Mutations in a minibinder against an N-acetyltransferase domain-containing protein

The target is an N-acetyltransferase domain-containing protein, modelled with the sequence: MPNLETSRLLLRRWTERDILPMSRINADPEVMQWIGDGTTRTEDQTKVFIERCEEMWETQGFGLFAVEIRETGELAGFVGLSVPTFLPEVMPSVEIGWRLGRWFWGKGIATEAAKGTLHFGFENCNLNEILSICQIGNSASERIMQKLGMYFERETIDWSCGRRVRVYAVKRQNFTV

The starting minibinder is: MVKFTDEEKEEIYQRLKESAKKKGIKVNRKKFLKYYKKVMDIYKKYPSPELEGLVDPKVMANEVLYMIKEEEN

This is the structural model for those sequences.
Amino acid sequence: MPNLETSRLLLRRWTERDILPMSRINADPEVMQWIGDGTTRTEDQTKVFIERCEEMWETQGFGLFAVEIRETGELAGFVGLSVPTFLPEVMPSVEIGWRLGRWFWGKGIATEAAKGTLHFGFENCNLNEILSICQIGNSASERIMQKLGMYFERETIDWSCGRRVRVYAVKRQNFTV
Amino acid sequence: MVKFTDEEKEEIYQRLKESAKKKGIKVNRKKFLKYYKKVMDIYKKYPSPELEGLVDPKVMANEVLYMIKEEEN
């Protein structure tokens, strides 16, 4: 699978060098408050996460990209595609999700990475629809979904934690770069 | 891959029974094993990096409970 580039970003596969910077992102309560039950993650848990990201790439042909800032080489977080097993009612639809370190917020990075990832999903993975799911109250992520041209589809329950979520969607025919 | 020992599987069942009781849902071991298998089949088919690194008996009990609610409504 080739890397993707945007004006500021390199969307790439994961390496062992990402464990520490990704673990610092996953240890931040402000980042993690809207993920699952809000629990932060350890370095060991982040190592497992990265291993499973690479397994997904190998088995599904899509996955979560490590997001690198091209100018500095810093890991900003991830953006990518997965089947949302925590929400069986929408399976096997593919969702797009992202998580950035707090230092990278408010700079349009998530939107930039997500646009590149949506293009990849529609053109390279031949998907016809992509979802995005956020916990109720996560207005920052919801704003990004709206900037991407996604429309609200439904409200439901995340099976893994019992929290209420909103499902947004965009169809291939309606996606504009 | 998500895997559980026999001891962890028993913990999942007990957690499921406790949470199902709070919602007025009856669960015996036969029903548990049926829906446990369905959730595990999903995990085998669709890698889930966010969940597979963190799926423990508590998370699994939640997944089984919600599958029971979805399929029996």

The structures and binding effects described here, however plausible, are computed predictions and have not been measured.

The first trial makes M1K/P49E/G53W. Binder Pro49, in a loop, rests against target Phe49, Arg52, Cys53 and Met56, while binder Met1 and Gly53 only graze the surface. The variant ranks far worse than its parent, the starting design. No reliable pose emerges; a charge on this largely nonpolar patch may be costly, but the three effects cannot be separated.

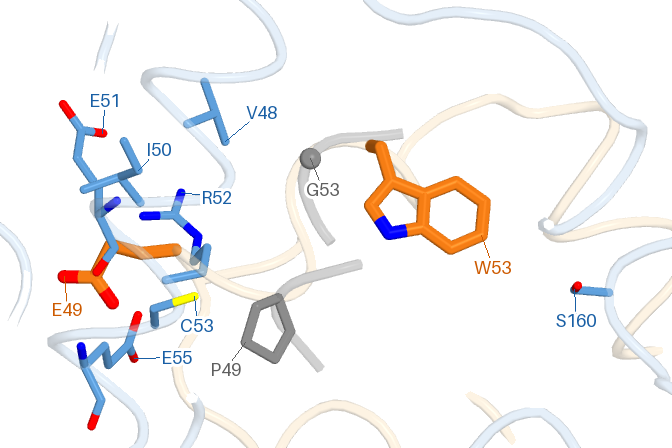
P49E and G53W overlaid on the parent pose near target Val48, Arg52 and Cys53, with old side chains gray, new ones orange and target residues blue. The close-ups each come from a single predicted structure, whose polar contacts are dashed; the description keeps to bonds found in a majority of the models.

L51S changes a loop leucine that brushes target Thr85, Phe86 and Ser160. Predicted affinity rises, and the variant becomes the parent. Ser51 hydrogen-bonds to target Thr85, while binder Ser48 gives up its own bond there. A small polar group probably suits this spot better than a loosely packed leucine.

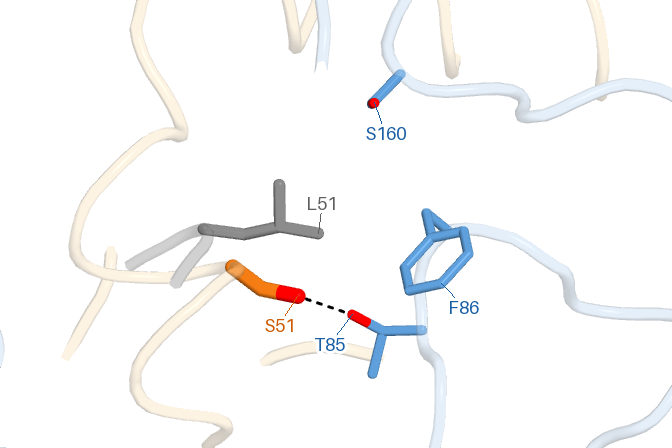
L51S beside target Thr85, Phe86 and Ser160.

S48H/S51A/M67K replaces that new serine, the lightly engaged Ser48, and Met67, which lies on target Trp159 from the binder's third helix. It scores far below the parent. The pose shifts, His48 makes only glancing contacts, and neither Ala51 nor Lys67 holds the target. Losing both the hydroxyl bond and the methionine packing is a likely cause.

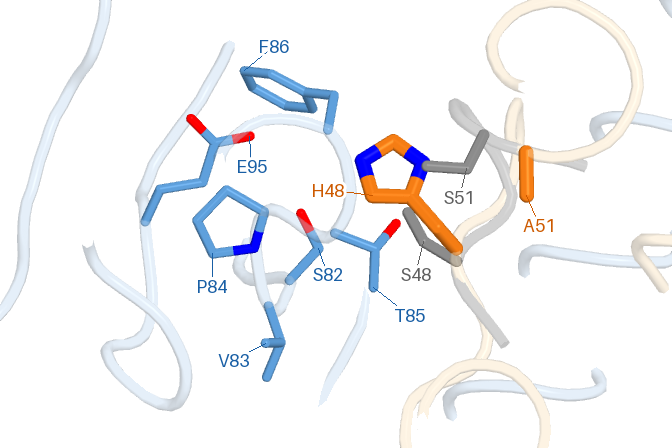
S48H and S51A near target Ser82, Thr85 and Glu95.

Y46H/E50I/Y66H alters Tyr46, which meets target Val83, Met91 and Pro92; Glu50, salt-bridged to target Arg41 and Arg99; and Tyr66, which covers target Ile157, Trp159 and Gly162. The predicted effect is strongly negative. The binder cannot be placed with confidence, so lost charge pairing is only a possible explanation.

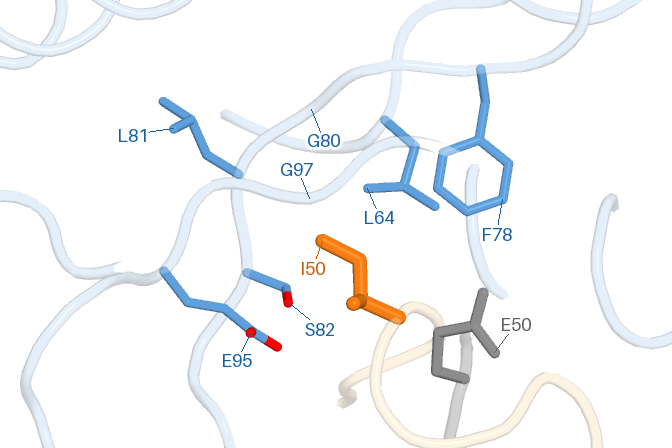
E50I among target Leu64, Phe78 and Glu95.

In Y43V/E50Y/E63N, Glu50 changes along with Tyr43, which touches target Thr85, and Glu63, which lies against target Trp159 and Ser160. Predicted affinity falls sharply. Tyr50 reaches target Phe49, Leu64 and Phe78, but binder positions 42, 43 and 51 all let go of Thr85, and Asn63 keeps only Trp159. The added aromatic packing apparently cannot repay these losses and the broken salt bridges.

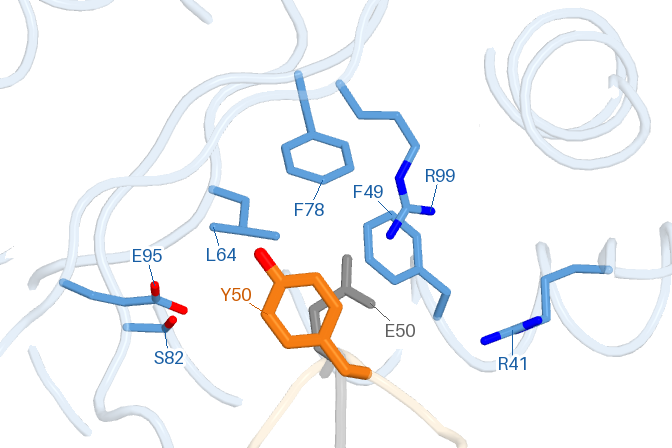
E50Y with target Arg41, Phe49, Leu64, Phe78 and Arg99.

N62D/E63I/E70D falls within the third helix, where Asn62 bonds to the backbone of target Ser160 and both glutamates touch target Trp159. This variant ranks far worse and has no dependable pose. Aspartate lacks the hydrogen-bond donor of asparagine, which may contribute.

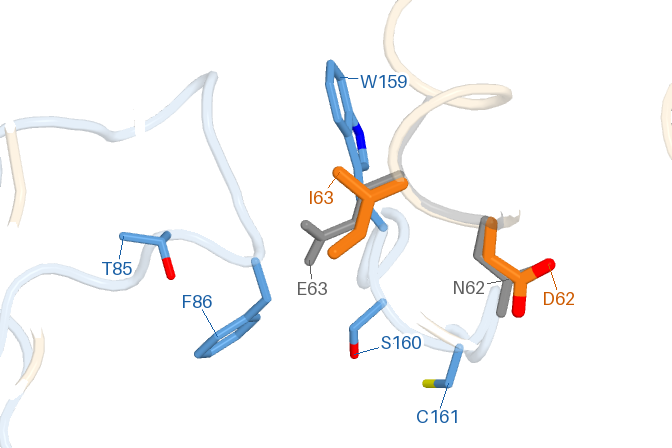
N62D and E63I overlaid on the parent pose near target Trp159 and Ser160.

L54E puts a charge in place of a loop leucine resting on target Arg41. The ranking is essentially unchanged, and the parent stays. Glu54 pairs with target Arg52 while binder Glu52 switches from Arg52 to Arg41, suggesting an exchange of partners with little net gain.

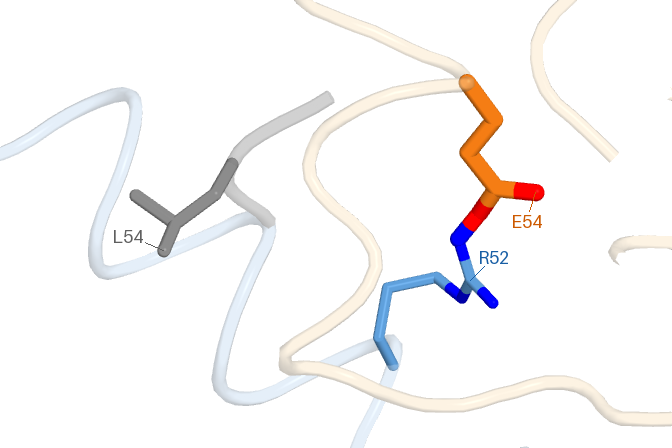
L54E beside target Arg52, with the parent overlaid on the new pose.

V59N replaces a third-helix valine that sits against target Ser160. The predicted effect is negative. Asn59 scarcely reaches the serine, and binder Tyr43 loses target Thr85, so compact nonpolar packing seems useful here.

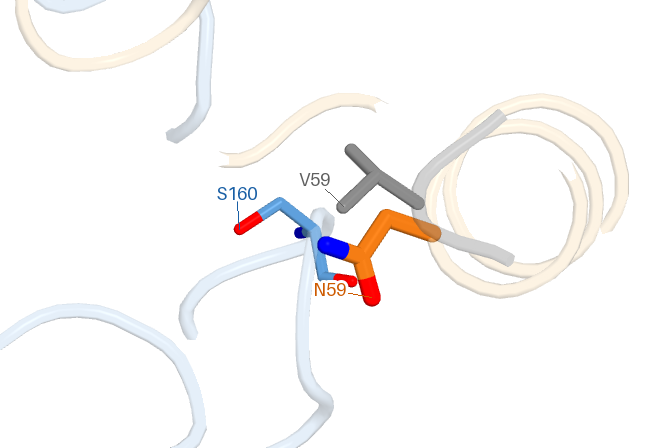
V59N next to target Ser160.

E63M/Y66H/E70D changes three helical residues that all contact target Trp159. It scores far above the parent and is carried forward. Met63 keeps Trp159 and Ser160 and adds target Phe86, His66 bonds to the Trp159 backbone, and Asp70 stays against that tryptophan. Binder Ile42 also gains target Pro88. A flexible nonpolar chain between two aromatic residues and a new hydrogen bond could both help, though no mutation is tested alone.

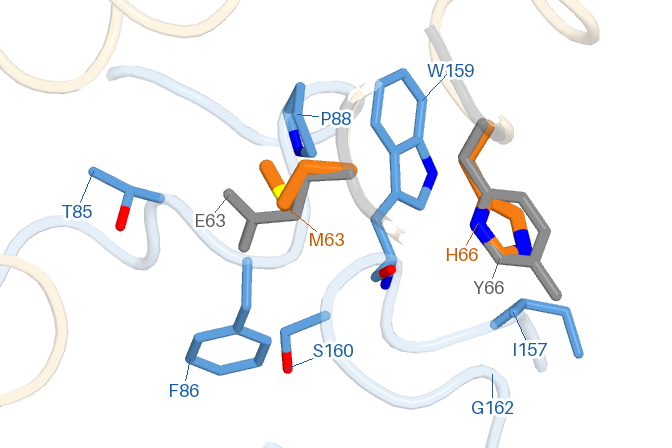
E63M and Y66H with target Phe86, Ile157, Trp159 and Ser160.

E52A/M63R/M67E removes the glutamate paired with target Arg52 and both methionines on target Trp159. Predicted affinity falls steeply. Ala52 still touches Arg52, but Arg63 turns to the backbone of target Thr85, Glu67 disengages, and binder His66 loses its hydrogen bond. Charged groups appear to be poor substitutes for methionine around the tryptophan.

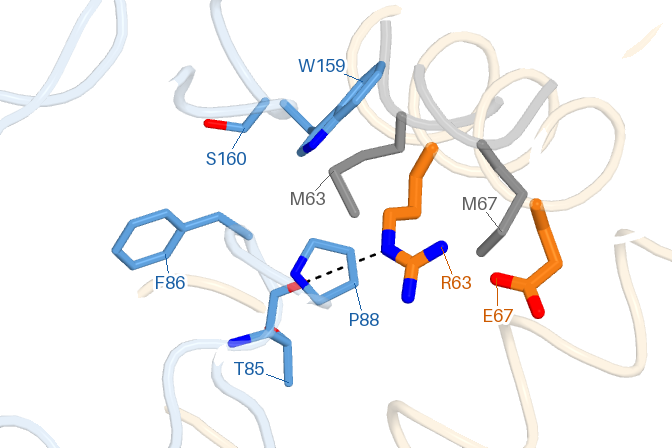
M63R and M67E near target Thr85, Phe86 and Trp159.

L54M exchanges the leucine that now touches target Arg41 and Gln45. The variant scores level with the parent and is not kept. Met54 retains only Arg41; as with L54E, the position seems tolerant.

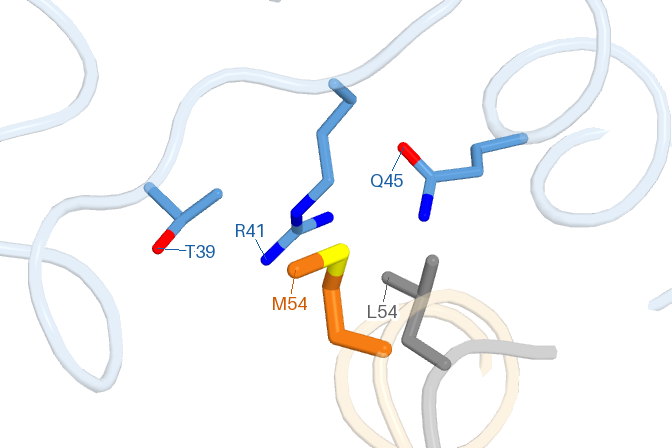
L54M beside target Thr39, Arg41 and Gln45.

N62E changes only the asparagine bonded to the backbone of target Ser160. The result ranks far worse. Glu62 loses the bond and merely skims target Trp159 and Ser160. The site probably needs a short, neutral hydrogen-bond donor, which would also fit the earlier variant containing N62D.

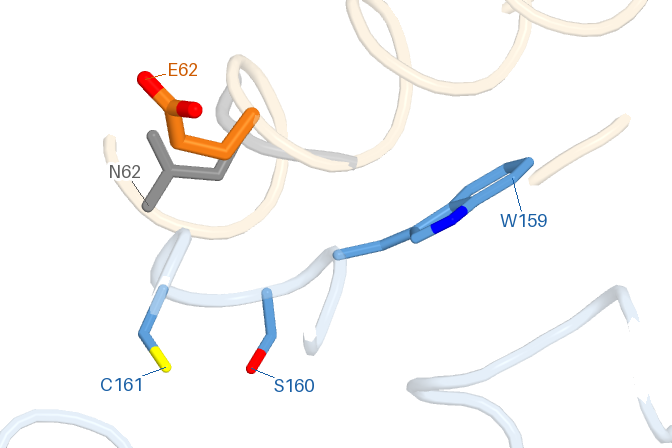
N62E with target Trp159, Ser160 and Cys161.

P47G/V59E/M63I alters Pro47, whose backbone bonds to target Gln60, together with Val59 on target Ser160 and Met63 on the neighbouring aromatic patch. The predicted effect is large and negative. Gly47 loses the bond, Glu59 still meets Ser160, and Ile63 holds target Trp159 and Ser160 but misses Phe86. A looser loop and the shorter reach of isoleucine may each play a part.

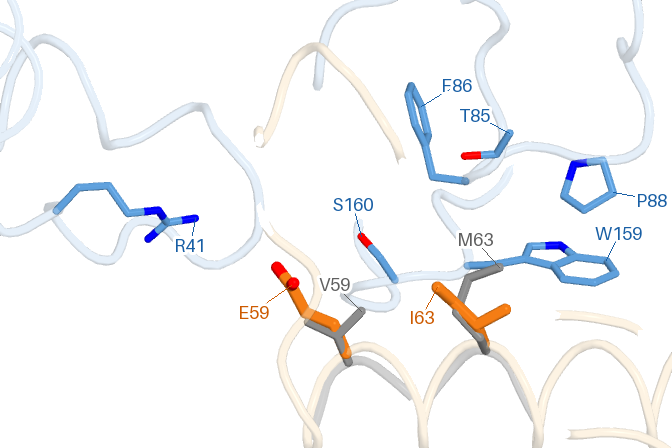
V59E and M63I near target Phe86, Trp159 and Ser160.

K58R/M63A/D70E replaces Met63 along with Lys58, salt-bridged to target Asp37, and Asp70, on target Trp159. It scores far below the parent. Arg58 trades the salt bridge for a bond to the target Ser160 backbone, Ala63 touches only target Pro88, and Glu70 has no lasting contact. Thinner packing around Trp159 and the lost charge pair are plausible causes.

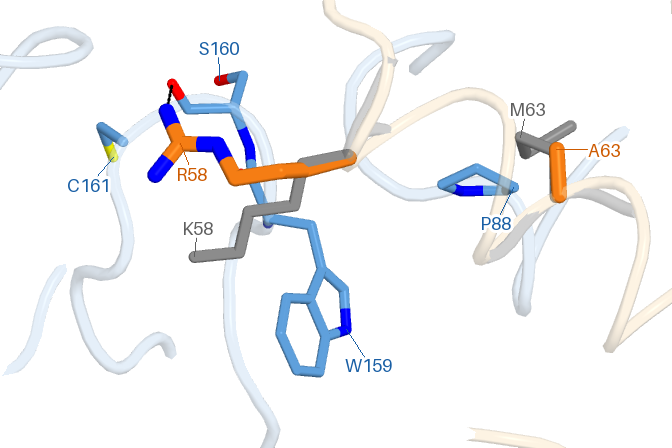
K58R and M63A near target Pro88, Trp159 and Ser160, with the parent overlaid on the new pose.

I42Y/P49V/E52N changes Ile42, which meets target Thr85, Pro88 and Met91 from the second helix; Pro49, on the patch around target Phe49; and Glu52, paired with target Arg52. The variant ranks better and becomes the parent. Tyr42 keeps its neighbours and adds a bond to the Thr85 backbone, Val49 covers the same patch, and the Asn52 backbone bonds to target Arg41. The pose shifts: binder Glu50 leaves target Arg99 and Phe49 for Thr85, and the backbone of binder Ser51 takes up Arg99. The new hydrogen bonds may outweigh the lost salt bridges, but the credit belongs to the set.

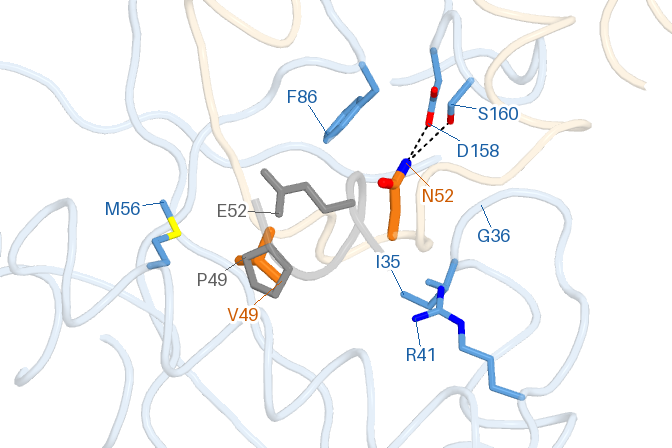
P49V and E52N with target Ile35, Arg41 and Met56.

N52L replaces the asparagine whose backbone bonds to target Arg41. Predicted affinity hardly moves, and the parent is retained. Leu52 bonds through its backbone to target Arg52 and leans on target Glu55, while binder positions 47, 50 and 51 lose hydrogen bonds. The contacts do not explain why these losses cost so little.

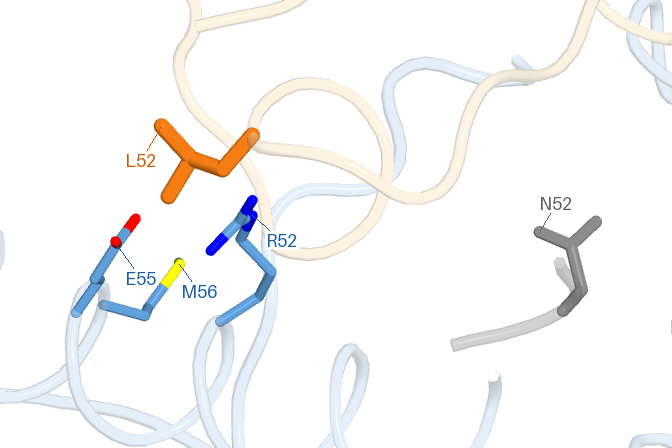
N52L near target Arg52, Glu55 and Met56, with the parent overlaid on the new pose.

E50A/M63Q/D70E alters Glu50, now bonded to target Thr85, and two residues lying on target Trp159. Predicted affinity falls a long way, and no trustworthy pose is found. Removing the bond and making position 63 more polar could both contribute.

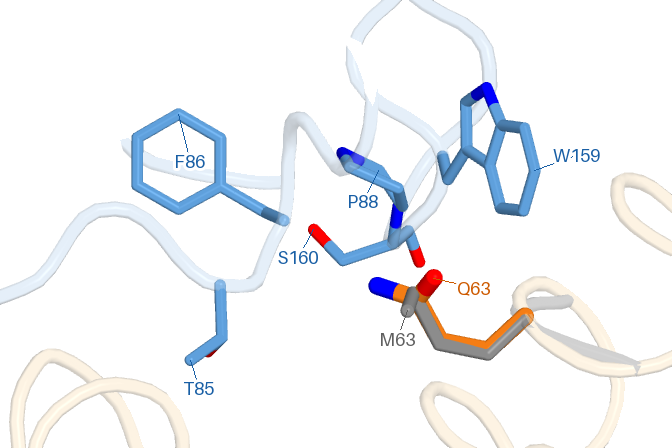
M63Q overlaid on the parent pose near target Phe86, Trp159 and Ser160.

The best design combines L51S, E63M/Y66H/E70D and I42Y/P49V/E52N. It ranks far better than the start and has a confidently predicted interface. Its sequence is: MVKFTDEEKEEIYQRLKESAKKKGIKVNRKKFLKYYKKVMDYYKKYPSVESNGLVDPKVMANMVLHMIKDEEN

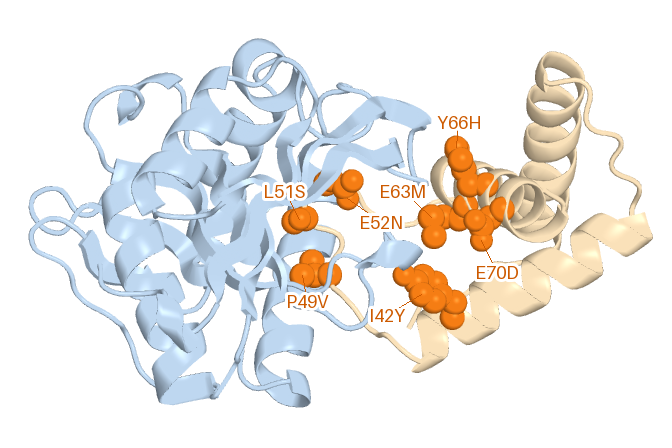
The whole final complex, with the target pale blue, the binder pale orange and side chains that differ from the start as orange spheres.

The predictions favor a binder whose third helix wraps target Trp159 and Ser160. Asn62 and His66 supply hydrogen bonds to the target backbone, Val59, Met63 and Met67 supply nonpolar packing, and Asp70 borders the tryptophan, while Lys58 pairs with target Asp37. Single mutations support the amide at 62 and the compact nonpolar residue at 59; the other preferences are inferred from combinations.

Elsewhere they favor aromatic side chains at binder positions 42, 43 and 46 along the target stretch from Thr85 to Pro92, valine or proline at 49 against target Phe49 and Met56, glutamate at 50 and a small hydrogen-bonding serine at 51. Binder positions 52 and 54 accept some variety. The changes to avoid, on these predictions, are an acid at 62, a polar residue at 59 and, less certainly, a charge at 49 or 67 or any of the tested replacements of Glu50 or Met63.